# Designing a minibinder against a DUF4314 protein

A tyrosine on a target helix sits at the heart of this site, where both a helix and a strand of the starting binder reach it. The target is a DUF4314 domain-containing protein from Clostridia, and the binder has 76 residues.

Target sequence: MGKRKKQLEEKDRQVYLEGLKKYQDRGIPVYIDNKEASEEDMGKIFEIQEDGSFYMGDYVGADSGCLREIRFDKVYNK

Starting binder: MSVIEKFMEMLDELVKEAEKTNNVPLKSALVDGIIYLYLTAGKKKYTVVINKNISDEKLEKIKDELLEEIKKARAQ

Computed backbone of the complex, before any changes:
């Protein structure tokens, strides 16, 4: 994977994170593995793990239907 | 706008429409340059896989179709 492709993927990742940040700014927490995500941890959601799993973000609504939280949990490729 | 920017705007529209109902499960990821979107509206499950070569026209069509399915699920 060339340097230019990695730079474009990094821009794409930042755009996706900015979209998630809009929800955080509304007071909607983002969790990774059941722990509220820090800015430092957010990059983790884009990586395929060593066991082949990857993170999927689940947009969870309250009973009212309003978005309550976004949860990133590992999805296994089997 | 990039495909990812357009997708995140589409996702926000879908979430806002889903918030008008009390049960439209939605999941999304960006992994290895591929966008994944999963939506359950009523009894129907939608899987959308988007690469960065998608045309604006196709992306807009996908958005309109999913919004319609969310609205149908609410009307039931």
């Amino acid at each position: 994977m060339g340097k230019r492709k990695k730079q474009l993927e990094e821009k794409d990742r930042q755009v996706y994170l900015e979209g998630l940040k809009k929800y955080q700014d509304r007071g909607i927490p983002v969790y990774i593995d059941n722990k509220e995500a820090s800015e430092e941890d957010m990059g983790k959601i884009f990586e395929i793990q060593e066991d082949g799993s990857f993170y999927m973000g689940d947009y969870v609504g309250a009973d009212s239907g309003c978005l309550r939280e976004i949860r990133f949990d590992k999805v296994y490729n089997k | 706008m990039s495909v990812i920017e357009k997708f995140m705007e589409m996702l926000d529209e879908l979430v806002k429409e889903a918030e008008k109902t009390n049960n439209v499960p939605l999941k999304s990821a960006l992994v290895d340059g591929i966008i994944y979107l999963y939506l359950t509206a009523g009894k129907k499950k939608y899987t959308v896989v988007i690469n960065k070569n998608i045309s604006d026209e196709k992306l807009e069509k996908i958005k309109d179709e999913l919004l319609e399915e969310i609205k149908k699920a609410r009307a039931q």

All structures and outcomes here are computational predictions, so each effect on binding is computed rather than measured in an experiment.

The central tyrosine is the target's Tyr16. The binder's first helix lies across it and extends toward target Tyr23, Tyr59 and Leu67, while the binder's first strand pairs with the target's backbone at Gly57 and Tyr59. Mutations always refer to the binder, and each design is made from and compared with the working design, the best so far.

## V15N, A29S, L30A and Y36F

This design is expected to be a much weaker binder, and it has no reliable pose. Binder Val15 previously rested on target Tyr59 and Leu67, Ala29 on Met56, and Leu30 on Asp12, Tyr16 and Phe46; binder Tyr36 only grazed Met56. Making the first three smaller or more polar plausibly costs packing, though no single mutation can be blamed.

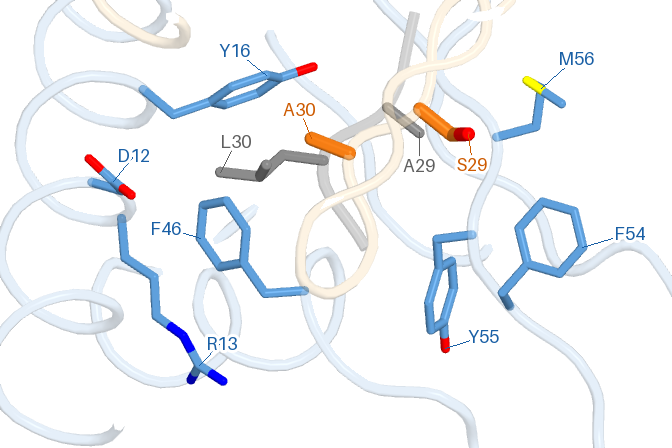
L30A and A29S near target Tyr16, Phe46 and Met56, with old side chains gray, new ones orange and target residues blue. Each close-up shows one of several predicted models, with close polar atoms joined by dashes; the text follows the consensus of the predictions, so the two can differ.

## D32N and Y38R

The pair is expected to make a stronger binder and becomes the working design. Binder Asp32 sat near the like-charged target Glu9, so neutral asparagine may relieve repulsion. Binder Arg38 packs on target Met56, as the tyrosine did, and binder Ala29 and Leu30 gain contacts with target Phe54 and Arg13, respectively. Either mutation could contribute.

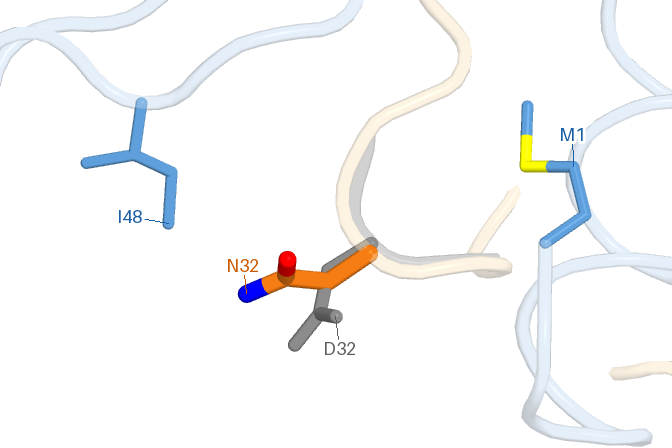
D32N with target Met1 and Ile48.

## N32L

With N32L alone, a much weaker binder is expected. Binder Asn32 only brushed target Glu9, Phe46 and Ile48, whereas leucine packs on target Tyr16, Gly19 and Tyr23 in a shifted pose. A hydrophobic side chain on this loop may favor a competing arrangement, so new contacts need not be gains.

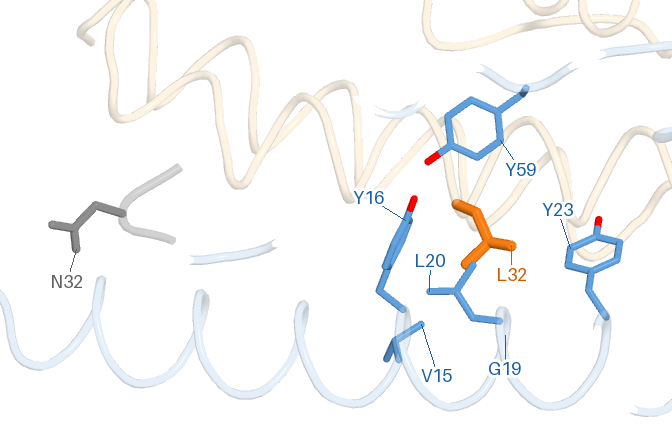
N32L near target Tyr16, Gly19 and Tyr23, with the old binder laid onto the new pose.

## I4F, L26Y, A29S and V31M

Together these are expected to give a much weaker binder, with no dependable pose. Binder Ile4 packed on target Asp12 and Val15, Leu26 paired with the backbone of Tyr59, Ala29 met Phe54 and Met56, and Val31 met Ile48 and Phe54. All four side chains grow, so crowding is one possible cause.

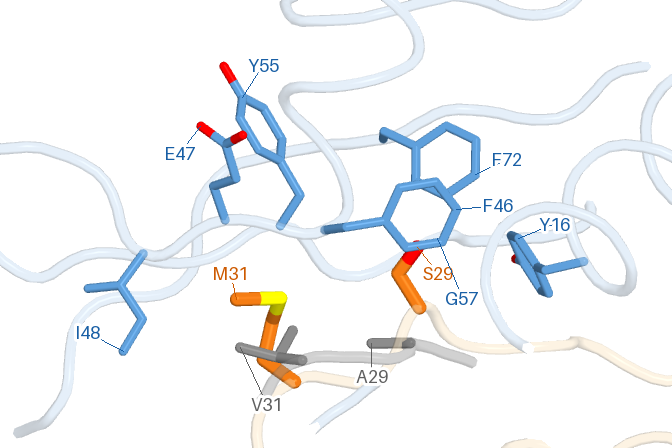
A29S and V31M near target Tyr16, Phe46 and Ile48.

## E5L, D12L, V15M and A29M

A much weaker binder is expected from this set, and the pose shifts. Binder Leu5 and Met15 keep most of the old contacts, but binder Leu12 replaces a hydrogen bond to target Tyr23 with packing. Binder Met29 reaches target Ile45, Phe46 and Phe72, while binder Glu19 loses target Cys66 and Leu67. The added bulk may displace an interface that already fitted.

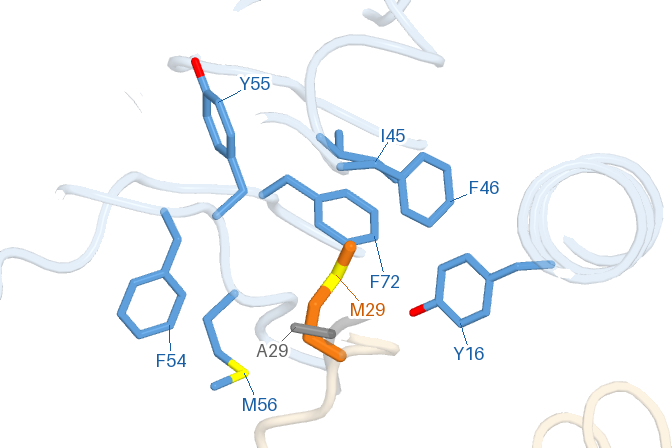
A29M among target Ile45, Phe46, Met56 and Phe72.

## E19F, K27I, A29I and R38T

This combination is expected to be a much weaker binder and yields no trustworthy pose. Binder Glu19 had a salt bridge to target Arg26 and a hydrogen bond to the Leu67 backbone, neither of which phenylalanine's side chain can make. Binder Lys27, Ala29 and Arg38 all touched target Met56, so that patch is reshaped at the same time.

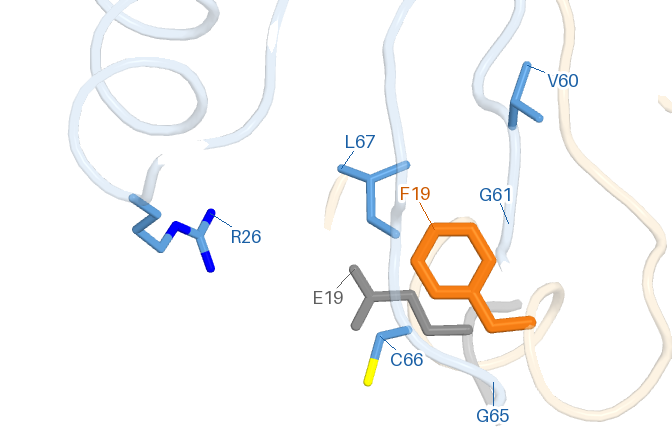
E19F beside target Arg26, Cys66 and Leu67.

## M8Q, E19G, A29K and K52D

These four are expected to leave a much weaker binder. Binder Gln8 loses methionine's packing on target Tyr16, binder Gly19 hardly reaches the target, and binder Asp52 gives up the salt bridge to target Asp12. Binder Lys29 keeps Phe54 and Met56 but brings a charge to those nonpolar target residues. The losses may add up.

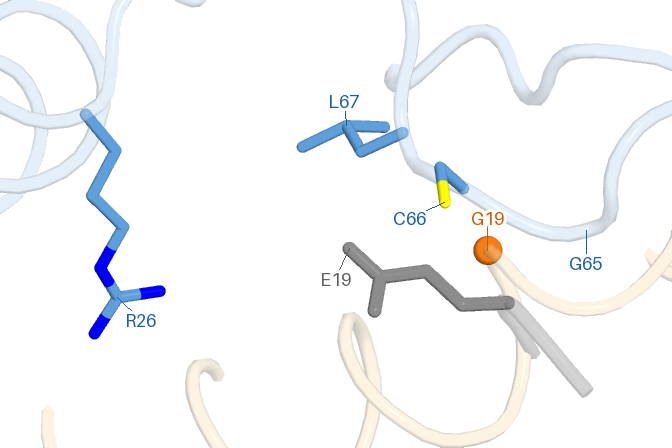
E19G beside target Arg26, Gly65, Cys66 and Leu67.

## L30W

On its own, L30W is expected to produce a much weaker binder. Tryptophan touches the same target residues as leucine: Asp12, Arg13, Tyr16 and Phe46. However, binder Ser28 loses both hydrogen bonds to Tyr16, suggesting that the large ring disturbs the strand's fit.

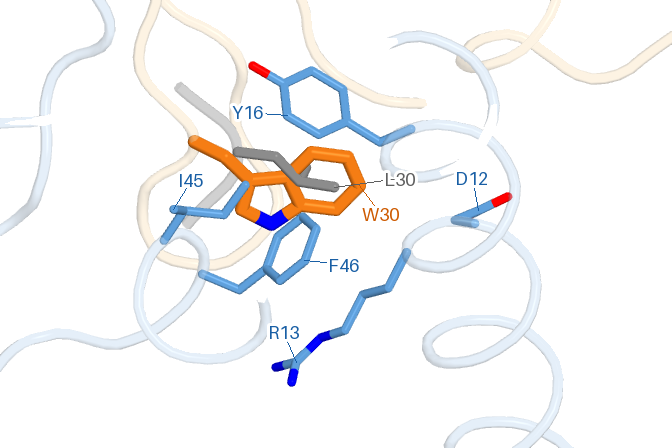
L30W among target Asp12, Arg13, Tyr16 and Phe46.

## E19V

Here a stronger binder is expected, and E19V joins the working design. Valine surrenders glutamate's salt bridge to target Arg26 and hydrogen bond to the Leu67 backbone, but keeps packing on Cys66 and Leu67 and adds Gly61 and Gly65. A compact nonpolar group seems to suit this glycine-rich stretch, perhaps because burying a charge costs more than its bonds repay.

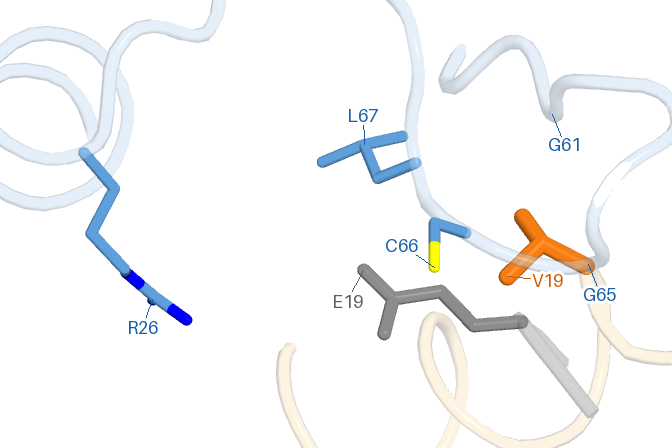
E19V with target Arg26, Gly61, Gly65, Cys66 and Leu67.

## A29G, R38I, T47R and L59I

Expected binding stays about level, so the working design stands. Binder Gly29 trades packing on target Phe54 and Met56 for a backbone hydrogen bond to Tyr16. Binder Ile38 keeps target Met56 but loses Lys78, and binder positions 47 and 59 make no lasting contact. Glycine and isoleucine appear tolerated, at least in this combination.

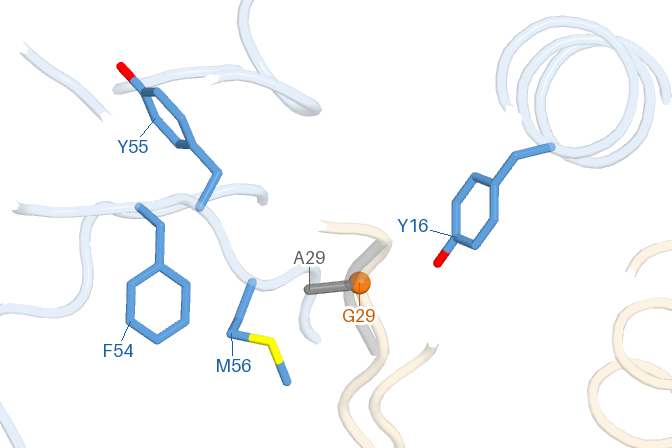
A29G near target Tyr16, Phe54 and Met56.

## D12W, A29I, L30T and V31M

The result is expected to be a much weaker binder. Binder Trp12 packs broadly around target Tyr23 but loses the hydrogen bond to it and a salt bridge to Arg26. Binder Thr30 keeps target Phe46 while losing target Asp12 and Tyr16; binder Ile29 and Met31 keep their partners. The extra packing apparently cannot offset what is lost.

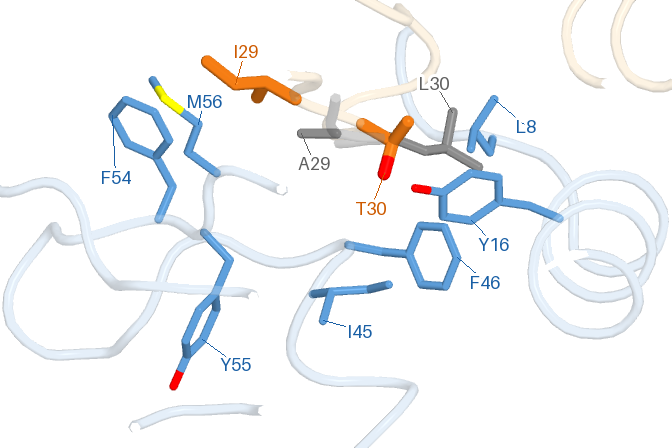
L30T and A29I near target Tyr16, Phe46, Phe54 and Met56.

## I4L and R38A

This pair is expected to make a much weaker binder, without a reliable pose. Binder Ile4 packed on target Asp12, Val15 and Tyr16, and binder Arg38 on Met56 and Lys78. Leucine changes the branching at one site and alanine removes reach at the other; either could matter.

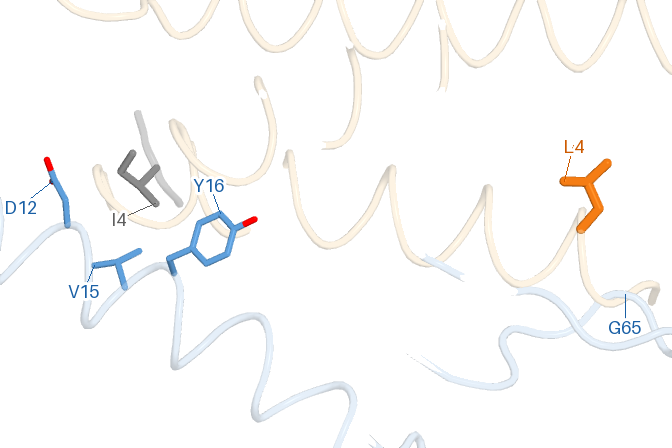
I4L near target Asp12, Val15 and Tyr16, with the variant laid onto the earlier design's pose.

## E5V, V15S, V19L and L30K

From these mutations, a much weaker binder is expected. Binder Val5 still touches target Val15, but binder Ser15 gives up its packing on target Tyr59 and Leu67, and binder Leu19 loses target Gly65 and Cys66. Binder Lys30 retains leucine's contacts and adds a salt bridge to target Glu9, which seemingly cannot rescue the set.

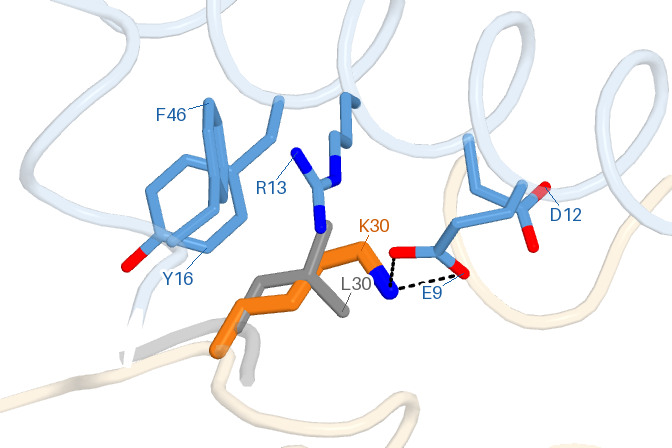
L30K with target Glu9, Asp12, Tyr16 and Phe46.

## N32G

N32G is expected to bind about as well as the working design and is not kept. Asparagine grazed target Ile48, and glycine grazes Phe46. The asparagine side chain therefore seems to contribute little directly.

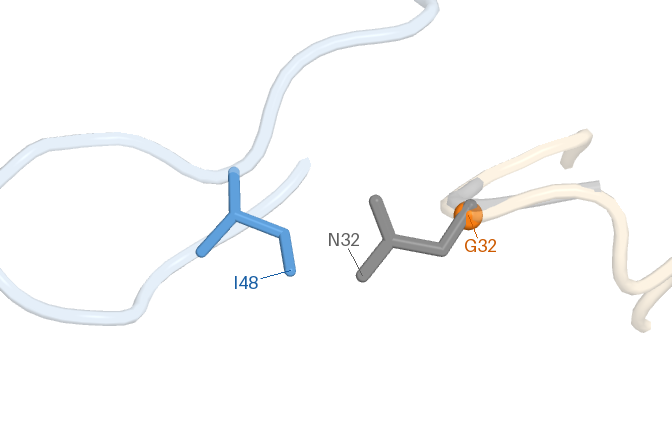
N32G near target Ile48.

## P25S, Y36R, K52R and A75N

This design is expected to be a stronger binder, and all four mutations carry forward. Binder Arg36 packs on target Phe54, where tyrosine only brushed Met56. Binder Arg52 keeps the salt bridge to target Asp12 and reaches Leu8. Binder Ser25 barely meets target Asp58, and binder Asn75 has no steady partner. Arginine's long side chain may add useful packing, but the credit cannot be divided.

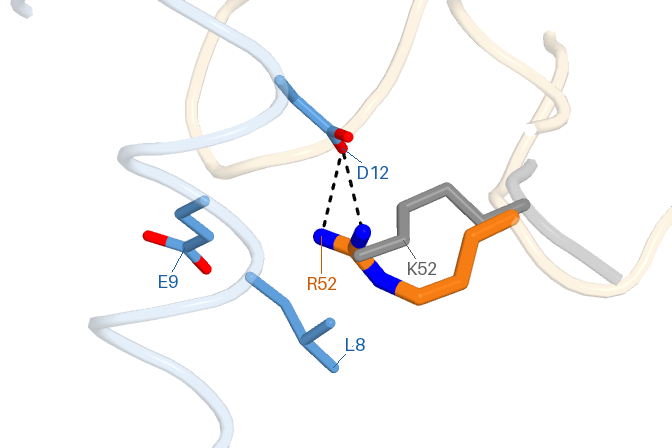
K52R with target Leu8, Glu9 and Asp12.

## I35F, N51D, R52S and N53T

Little change in binding is expected, and the working design remains. Binder Ser52 loses target Leu8 and the salt bridge to Asp12, while binder Phe35 newly packs on that aspartate. Binder positions 51 and 53 stay clear of the target. Either the new packing compensates or the bridge contributes little.

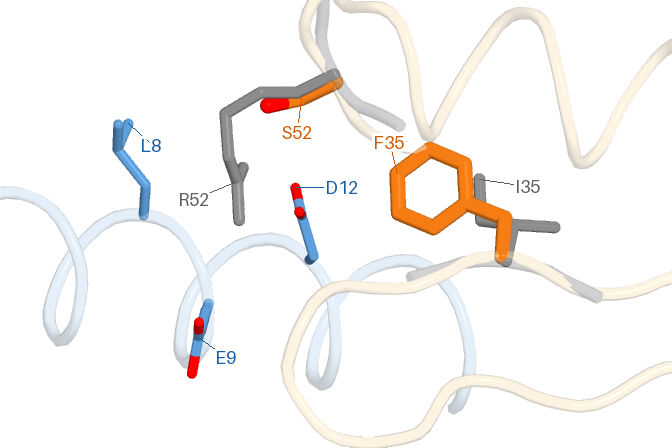
R52S and I35F near target Leu8, Glu9 and Asp12.

## K20P

With K20P, the binder is expected to be neither stronger nor weaker, and the mutation is set aside. Proline packs on target Gly65, which lysine only skimmed, and binder Val19 exchanges target Gly61 for Tyr59. Proline often disrupts helices, but seems tolerated near this helix's end.

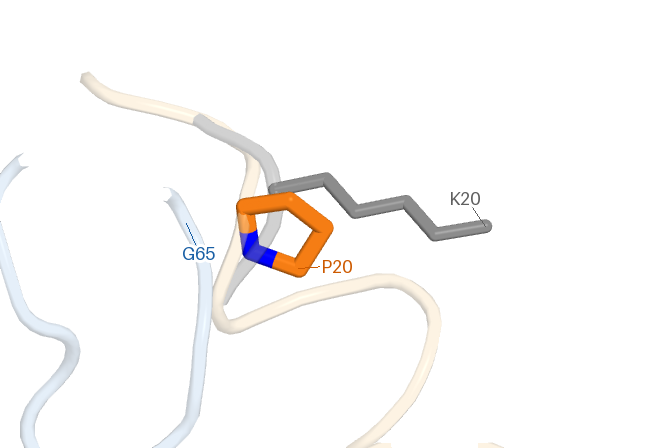
K20P beside target Gly65.

## N32G, R52S, D56A and A73L

Binding is expected to be essentially unchanged, so none of these is kept. Binder Gly32 only skims target Phe46, and binder positions 56 and 73 make no steady contact. Binder Ser52 again loses target Leu8 and Asp12, this time without binder Phe35, which suggests that the salt bridge is dispensable.

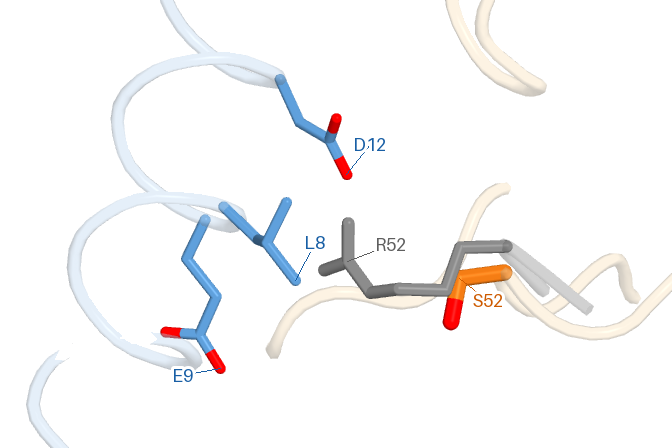
R52S near target Leu8, Glu9 and Asp12.

## The resulting design

The best design carries E19V, P25S, D32N, Y36R, Y38R, K52R and A75N. It is expected to be a much stronger binder than the start, and its interface is modelled with confidence.

Final binder: MSVIEKFMEMLDELVKEAVKTNNVSLKSALVNGIIRLRLTAGKKKYTVVINRNISDEKLEKIKDELLEEIKKARNQ

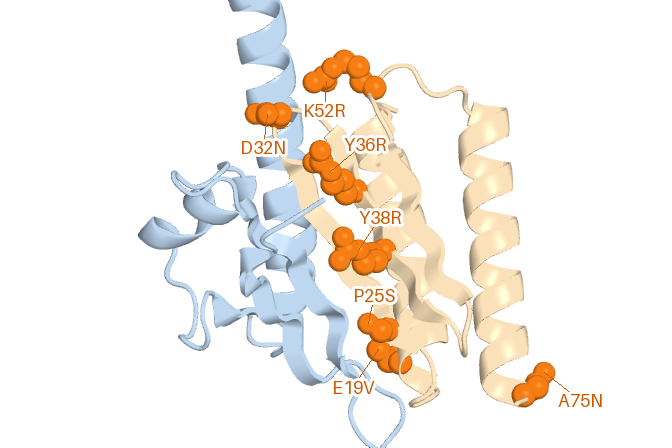
The whole final complex, with the target pale blue, the binder pale orange and side chains that differ from the start as orange spheres.

## What this target wants

The predictions favor a binder strand paired with target Gly57 and Tyr59, with binder Ser28 hydrogen-bonding to target Tyr16. Along that strand, they favor a residue as small as alanine or glycine at 29, leucine at 30 against target Tyr16 and Phe46, and valine at 31 against target Ile48 and Phe54.

On the binder helix, they favor compact, nonpolar valine at 19 against the target's Gly61–Leu67 stretch. Binder Ile4, Met8 and Val15 supply packing, and binder Asp12 hydrogen-bonds to target Tyr23. Those four, like positions 29 and 31, changed only in combinations, so their individual importance is less certain.

At the binder's edges, the predictions favor asparagine or glycine at 32 and side chains at 36 and 38 large enough to reach target Phe54 and Met56, while the salt bridge from 52 looks optional. The clearest things to avoid are tryptophan at 30 and leucine at 32, each of which alone greatly weakens predicted binding.